The target was the 5'-3' exonuclease domain of flap endonuclease Xni from Shewanella baltica.

Target sequence: ERSQFLDLMALAGDSGNKIPGIAGIGPKSAAELLKTFRSLPTLFSSLSNLGAKQAKKLAEGKEMARLSYKLAQLQTDLPLNINLKDFRVIDSL

Starting minibinder sequence: GLPEYAVPPRREGRRWVLYRREPGRRPIAIAISPRGDSPEMEALVFLVAELFTELAQERARRRAAQ

Here is the predicted structure of the unmutated complex.
Amino acid sequence: ERSQFLDLMALAGDSGNKIPGIAGIGPKSAAELLKTFRSLPTLFSSLSNLGAKQAKKLAEGKEMARLSYKLAQLQTDLPLNINLKDFRVIDSL
Amino acid sequence: GLPEYAVPPRREGRRWVLYRREPGRRPIAIAISPRGDSPEMEALVFLVAELFTELAQERARRRAAQ
């Protein structure tokens, strides 16, 4: 599903398409979080239900997740023959 | 459009170069677009530059906080 896909990209990222996600949150962790909380708004409003370490990662990474979501949206709106991966990184972002 | 703090992408030949701001110094080139000079490609490049600029700002903020 599109919305769940975007939430997944926001958390886990997609390094091939320059979408960073939250440091320390991989695809498996992101999928488990979304299974439990269903959406990013619910997840970020429910951090007290998580272990302290994971809650800290998510809280500190909230803005990165927001930006990653926007990048994922942009990627889904690109013409079929253009991807964010086609932007060649020259220096660290 | 671009945030006021962003450096506008510049066309270099058939590609666009995206930059990040460097106070007191020349902007630093951070990425090169796919080939294209259409209005559609220009619009895309500016959207990507906006998001890459926000990413760079957030990464800098986090680095300063550590």

All structures and binding effects described here were computed, not measured.

## Candidate 1: p.Ile32Glu

The binder was changed by p.Ile32Glu, with no net effect on predicted binding. Ile32, on the binder's third strand, had formed a backbone hydrogen bond with target Arg88 and packed against Arg88 and Ile90. Glutamate kept the backbone bond and the Ile90 contact, and made a salt bridge with Arg88. The charge pair may only have made up for lost hydrophobic packing. The starting design remained the parent, the best design so far.

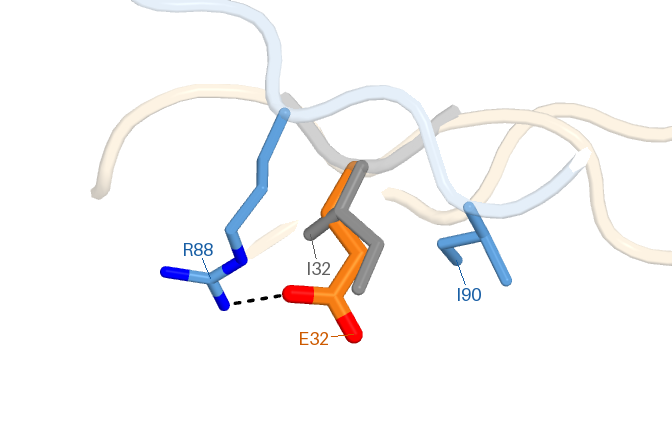
The p.Ile32Glu site, with the old side chain in gray, the new one in orange, and target Arg88 and Ile90 in blue. In every panel, a dashed line is a polar contact in that particular model; some don't hold up in repeat predictions, and the text doesn't count them.

## Candidate 2: p.Ile32Thr

As a variant of the parent, p.Ile32Thr was predicted to bind about equally well. The smaller threonine gave up the packing on target Arg88 and Ile90 but kept the backbone bond to Arg88. Elsewhere, binder Arg59 lost its hydrogen bond to target Leu93. Position 32 seemed to contribute mainly through its backbone, and the parent was kept.

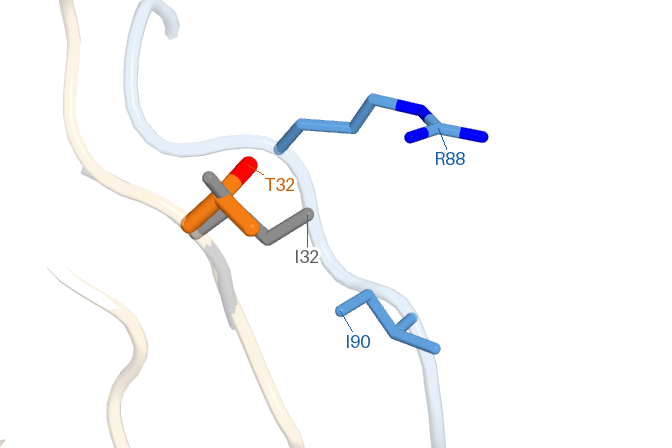
The p.Ile32Thr replacement beside target Arg88 and Ile90.

## Candidate 3: p.Leu44Gln

The binder bearing p.Leu44Gln outperformed the parent in predicted binding. Leu44, in the binder's helix, had packed on target Leu74, Leu78, Ile82 and Phe87. Glutamine left Leu74 and Phe87, kept the others, and reached Pro79 and Asn81. Binder Phe52 gained contact with Phe87, while Val45 lost it and Ile28 left target Asp91. A long side chain with a polar tip may suit this rim of the hydrophobic patch. The candidate became the parent.

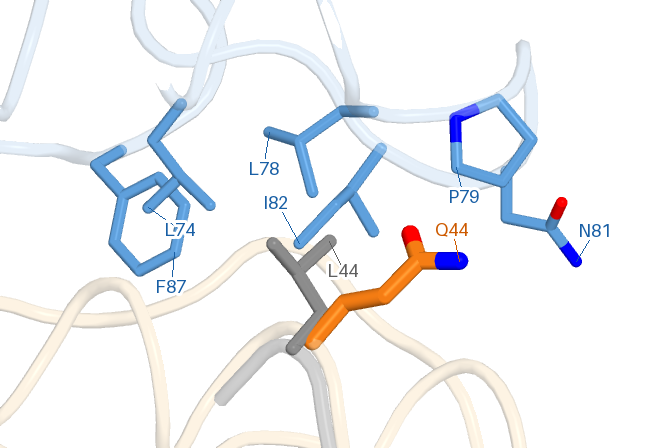
The p.Leu44Gln replacement among target Leu74, Leu78, Pro79, Asn81, Ile82 and Phe87.

## Candidate 4: p.Ala56Ser

The next replacement was p.Ala56Ser, and predicted binding was enhanced. Ala56, further along the binder's helix, had only grazed target Leu93. Serine hydrogen-bonded to the backbone of target Ser92, and binder Leu55 now packed on Leu93. The hydroxyl probably helped secure the end of the target chain while adding little bulk. Ser56 was carried forward.

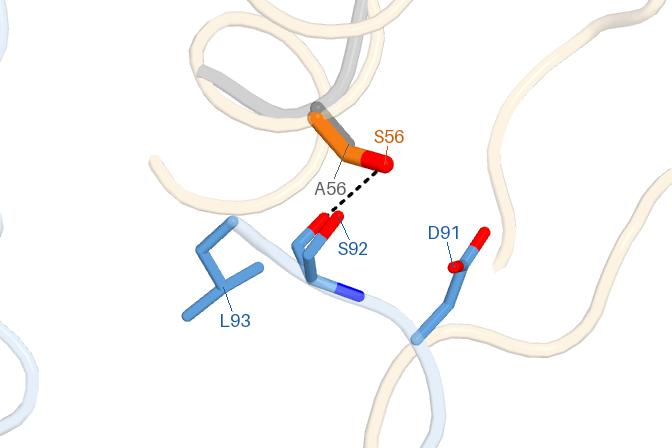
The p.Ala56Ser replacement near target Asp91, Ser92 and Leu93.

## Candidate 5: p.Phe52Arg

Relative to the parent, p.Phe52Arg was a much weaker binder in the prediction. The binder's Phe52 had projected from the helix against target Lys18, Leu71, Leu84, Phe87 and Leu93. With arginine, no reliable complex emerged. A mostly hydrophobic pocket bordered by lysine would be a poor home for a positive charge, so Phe52 stayed.

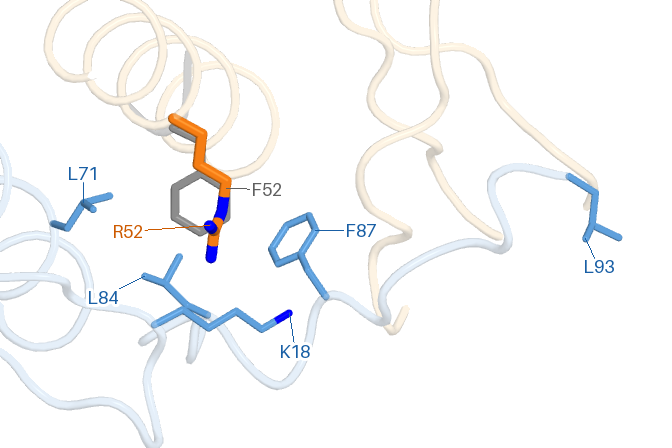
The p.Phe52Arg replacement with target Lys18, Leu71, Leu84, Phe87 and Leu93.

## Candidate 6: p.Pro34His

The candidate carrying p.Pro34His fell far short of the parent in predicted binding. Pro34, in the loop after the binder's third strand, had rested on target Ile82, Asp86 and Phe87. The histidine variant could not be placed with confidence. Proline's compact ring may both fit this surface and stiffen the loop, and it was retained.

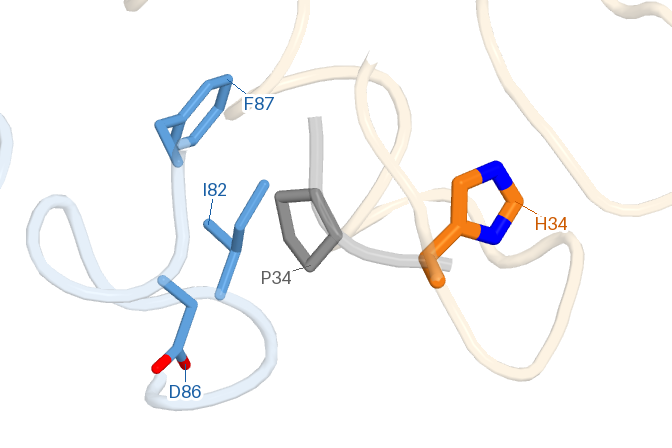
The p.Pro34His variant laid onto the parent's pose, with target Ile82, Asp86 and Phe87.

## Candidate 7: p.Arg59Glu

The binder was altered by p.Arg59Glu, and a large impairment of binding was predicted. Its helical Arg59 had packed on target Ser92 and Leu93 and hydrogen-bonded to the Leu93 backbone. Glutamate gave no dependable pose. It cannot donate such a bond, and its charge may have been unwelcome near target Asp91. The parent was unchanged.

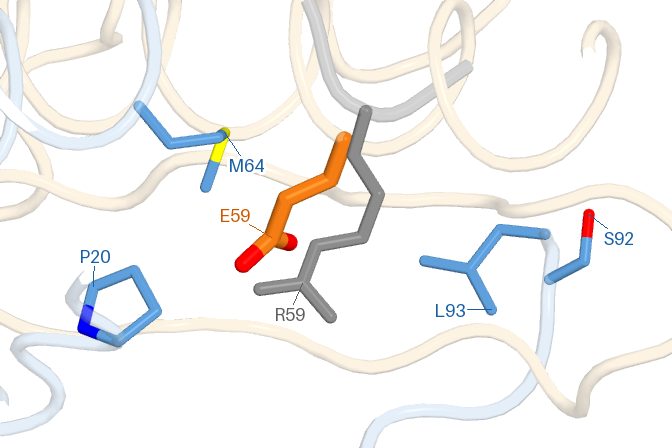
The p.Arg59Glu replacement with target Pro20, Met64, Ser92 and Leu93.

## Candidate 8: p.Arg20His

As a variant of the parent, p.Arg20His was expected to bind far more weakly. Arg20, on the binder's second strand, had formed a salt bridge with target Asp91, whereas histidine made no lasting contact. Binder Ile30 also lost its backbone bond and packing with Asp91, and Phe52 left target Leu93. Shorter and mostly neutral, histidine apparently could not hold this target segment in place. Arg20 was kept.

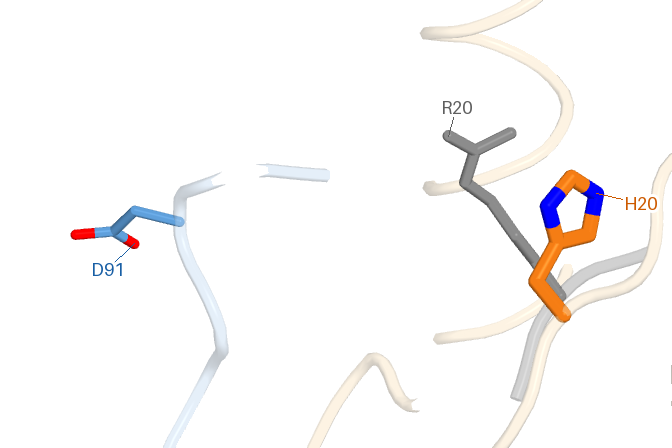
The p.Arg20His replacement opposite target Asp91.

## Candidate 9: p.Ala31Asp

The binder bearing p.Ala31Asp underperformed the parent by a wide computed margin. Ala31, on the binder's third strand, had lightly touched target Arg88, Val89 and Ile90. Aspartate left the complex unresolved. It is a poor strand former, and its charge would probably be costly to bury between the chains. It was not adopted.

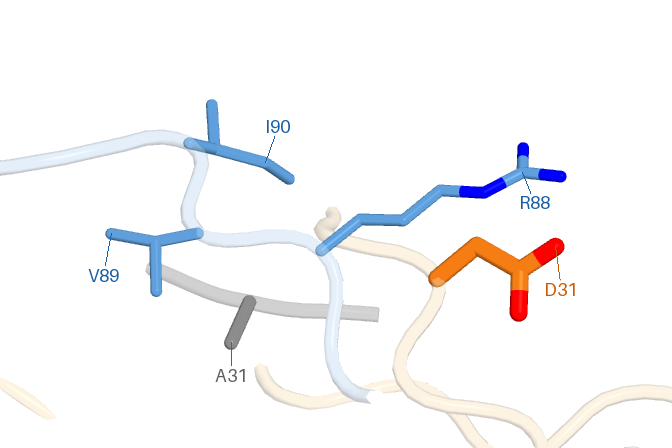
The p.Ala31Asp variant laid onto the parent's pose, with target Arg88, Val89 and Ile90.

## Candidate 10: p.Phe52Tyr

With p.Phe52Tyr, the predicted result was a large loss of binding. Tyrosine kept phenylalanine's contacts with target Leu71, Leu84, Phe87 and Leu93, but not Lys18. Binder Leu55 also lost Leu93, and Ser56 lost its bond to target Ser92. Together with the arginine result, this suggested a pocket intolerant of added length or polarity, even a hydroxyl. Phe52 remained.

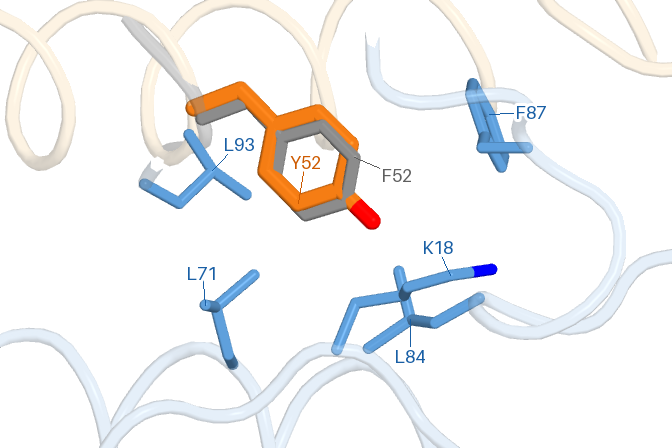
The p.Phe52Tyr replacement among target Lys18, Leu71, Leu84, Phe87 and Leu93.

## Candidate 11: p.Arg20Tyr

Compared with the parent, p.Arg20Tyr was modelled as a much weaker binder. The replacement removed the arginine that paired with target Asp91, and no trustworthy pose was found. Neither histidine nor tyrosine had served here, which pointed to a need for arginine's reach and positive charge. The parent stood.

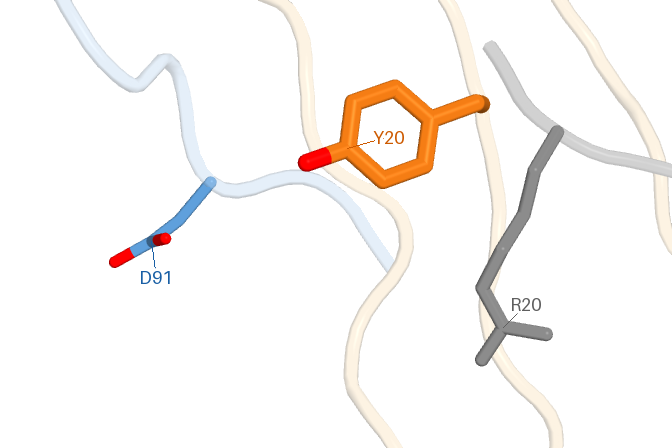
The p.Arg20Tyr replacement with target Asp91.

## Candidate 12: p.Ala31Val/p.Ile32Glu/p.Phe46Arg

The binder bearing p.Ala31Val/p.Ile32Glu/p.Phe46Arg did far worse than the parent in predicted binding. Val31 packed on target Phe87, and Glu32 traded isoleucine's Ile90 contact for packing and a salt bridge with target Arg88. Binder position 46, in the helix, made no stable target contact before or after.

Elsewhere, binder Ile30 gained packing on target Ile90 but lost its backbone bond and packing with Asp91, and Leu18 left Phe87. Binder Gln57 and Arg62 reached target Leu93 and Met64, respectively. Arg46 might have disturbed the binder's own fold, but no replacement could be singled out, and the set was dropped.

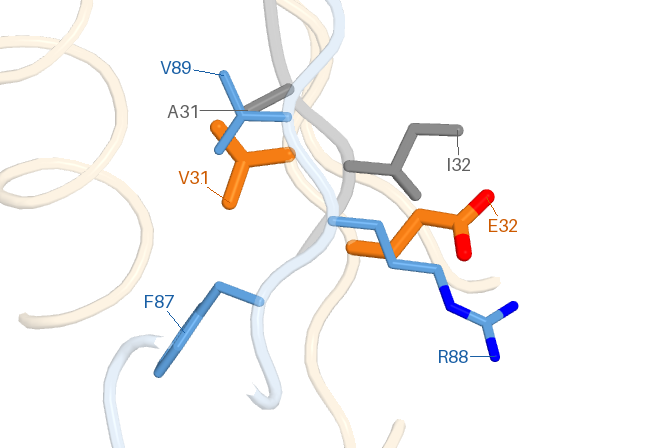
The p.Ala31Val and p.Ile32Glu replacements with target Phe87, Arg88 and Val89, the old binder laid onto the new pose.

## Candidate 13: p.Ser33Asp

The binder was changed by p.Ser33Asp, which severely impaired predicted binding. Ser33, just past the binder's third strand, had packed on target Phe87. Aspartate made no persistent contact, and the pose shifted. Binder Ala29 took over the backbone pairing with target Ile90 from Ile30, which moved onto Phe87, while Ile30 and Arg20 both lost their bonds to target Asp91. A charge beside the aromatic ring may have pushed the strands out of register. Ser33 was retained.

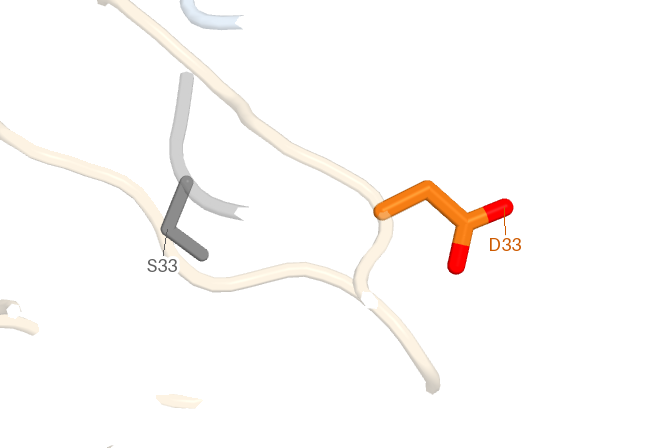
The p.Ser33Asp replacement, the old binder laid onto the new pose, with no target residue close enough to be drawn.

## Candidate 14: p.Ala31Val/p.Ile32Glu/p.Ser38His

As a variant of the parent, p.Ala31Val/p.Ile32Glu/p.Ser38His was predicted to be a stronger binder. Val31 packed on target Val89, which alanine had only brushed, and Glu32 again paired with Arg88. In the binder's loop, His38 lay against target Pro79 and Ile82, where serine had made no regular contact.

Binder Met41 gained packing on target Pro79 and Phe87, and Gln44 bonded to the target's Asp77 backbone while leaving Ile82. Binder Leu18 and Val48 lost target Phe87 and Leu84, respectively. Candidate 12 shared the strand replacements, so the contrast presumably arose from adding His38, keeping Phe46, or both. All three replacements entered the parent.

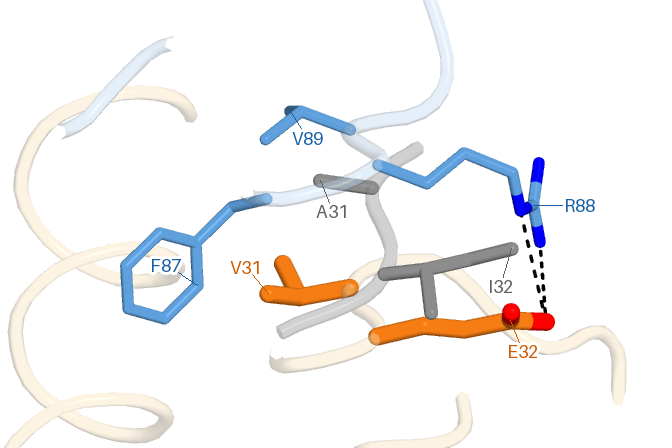
The p.Ala31Val and p.Ile32Glu replacements beside target Phe87, Arg88 and Val89, the old binder laid onto the new pose.

## Candidate 15: p.Ser33Phe/p.Leu47Trp/p.Glu58Val

The candidate carrying p.Ser33Phe/p.Leu47Trp/p.Glu58Val greatly underperformed the parent in the prediction. Binder Ser33 had touched target Phe87, and Leu47 had touched Leu74. Binder Glu58 had packed on target Glu63 and Met64, despite sharing Glu63's charge. No credible complex was obtained. The large aromatics may have crowded the interface and masked any relief of repulsion, but the effects could not be separated. None was kept.

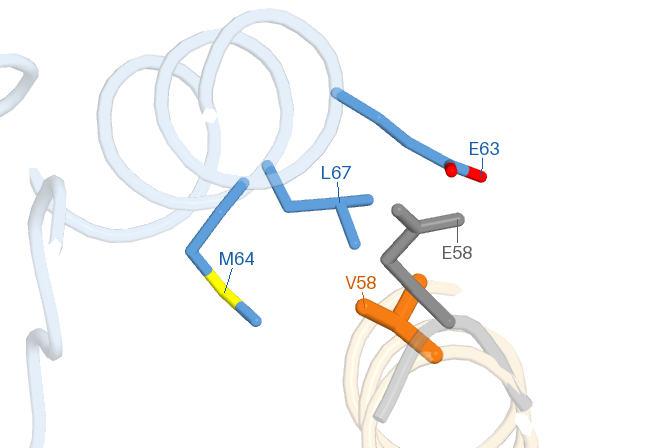
The p.Glu58Val replacement with target Glu63, Met64 and Leu67.

## Candidate 16: p.Glu32Thr

The binder was modified by p.Glu32Thr, and predicted binding improved. Threonine lost glutamate's salt bridge and packing with target Arg88, keeping only the backbone bond, so the contacts did not explain the gain. Threonine favors strands and may have steadied this one beside Val31. It had been neutral in the starting design, however, so any benefit appeared to depend on context. This candidate became the parent.

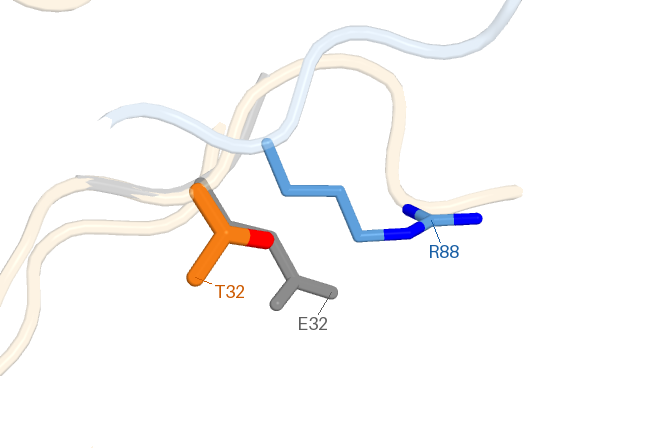
The p.Glu32Thr replacement beside target Arg88.

## Candidate 17: p.Val31Lys

Relative to the parent, p.Val31Lys was computed to bind much more weakly. Binder Val31 had packed on target Val89, and lysine yielded no convincing pose. Both charges had now fared badly at this position, suggesting an enclosed site suited to small nonpolar residues. Val31 stayed.

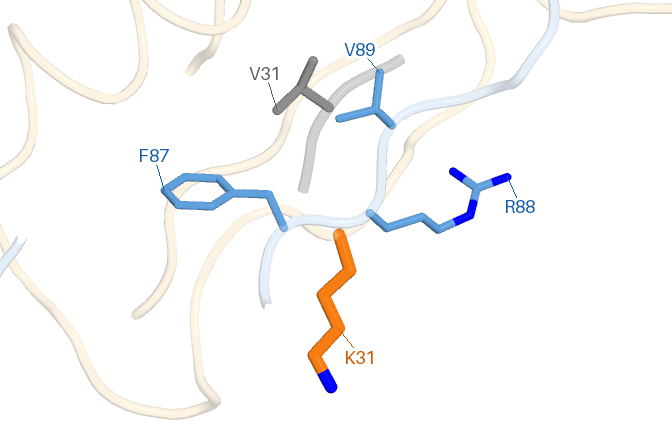
The p.Val31Lys variant laid onto the parent's pose, with target Phe87, Arg88 and Val89.

## Candidate 18: p.Leu47Tyr/p.Arg59Leu/p.Arg62Pro

The binder bearing p.Leu47Tyr/p.Arg59Leu/p.Arg62Pro fell far behind the parent in predicted binding. In the binder's helix, Leu47 had packed on target Leu74, while Arg59 by now only skimmed Pro20 and Met64. Binder Arg62 had made a salt bridge with target Glu60 and bonded to its backbone. The variant had no well-defined pose. Proline would remove those bonds and could break the helix, though the other replacements may also have contributed. The parent was kept.

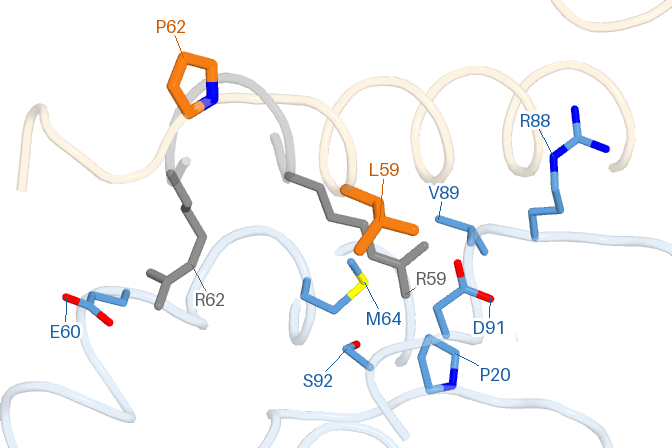
The p.Arg59Leu and p.Arg62Pro replacements with nearby target residues, including Pro20, Glu60, Met64 and Ser92.

## The resulting design

The best design was candidate 16, which differed from the start by p.Ala31Val/p.Ile32Thr/p.Ser38His/p.Leu44Gln/p.Ala56Ser. It was predicted to bind far better than the starting design, and its interface was modelled with confidence.

Final sequence: GLPEYAVPPRREGRRWVLYRREPGRRPIAIVTSPRGDHPEMEAQVFLVAELFTELSQERARRRAAQ

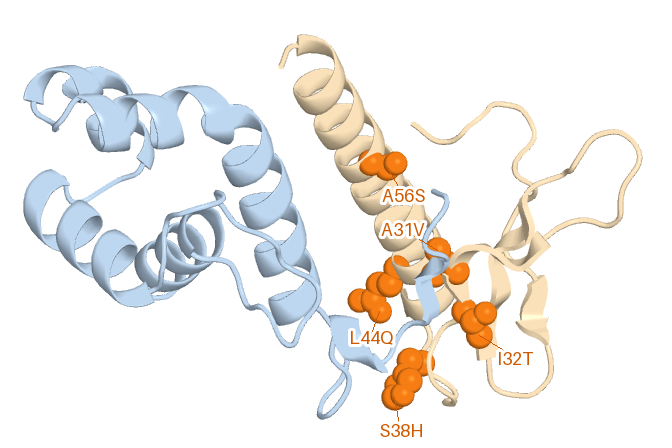
The final complex, with the target pale blue, the binder pale orange and the side chains that differ from the start as orange spheres.

## What the predictions favored

The predictions favored a binder strand paired with target Arg88 to Ile90 through the backbones of positions 30 and 32. Position 31 suited a small nonpolar residue facing target Val89, and threonine served at 32 without a salt bridge. Binder Ser33 and Pro34 fitted closely against target Phe87.

Along the binder's helix, Phe52 filled a hydrophobic pocket by target Leu71, supported by Met41, Val45, Leu47, Val48, Leu51 and Leu55. Polar residues suited the margins: His38 on target Pro79 and Ile82, Gln44 bonded to the Asp77 backbone, and Ser56 bonded, in the final model, to the Leu93 backbone. Binder Glu54 and Arg62 formed salt bridges with target Arg66 and Glu60. Arginine was preferred at binder positions 20 and 59, although neither was among the final model's main contacts.

The changes to avoid, by these predictions, were a charge at binder position 31, an acid at 33 or 59, histidine at 34, a ring in place of Arg20, and added length or polarity at 52. Aromatics at 33 or 47 and proline at 62 were also suspect, but were tested only in combinations.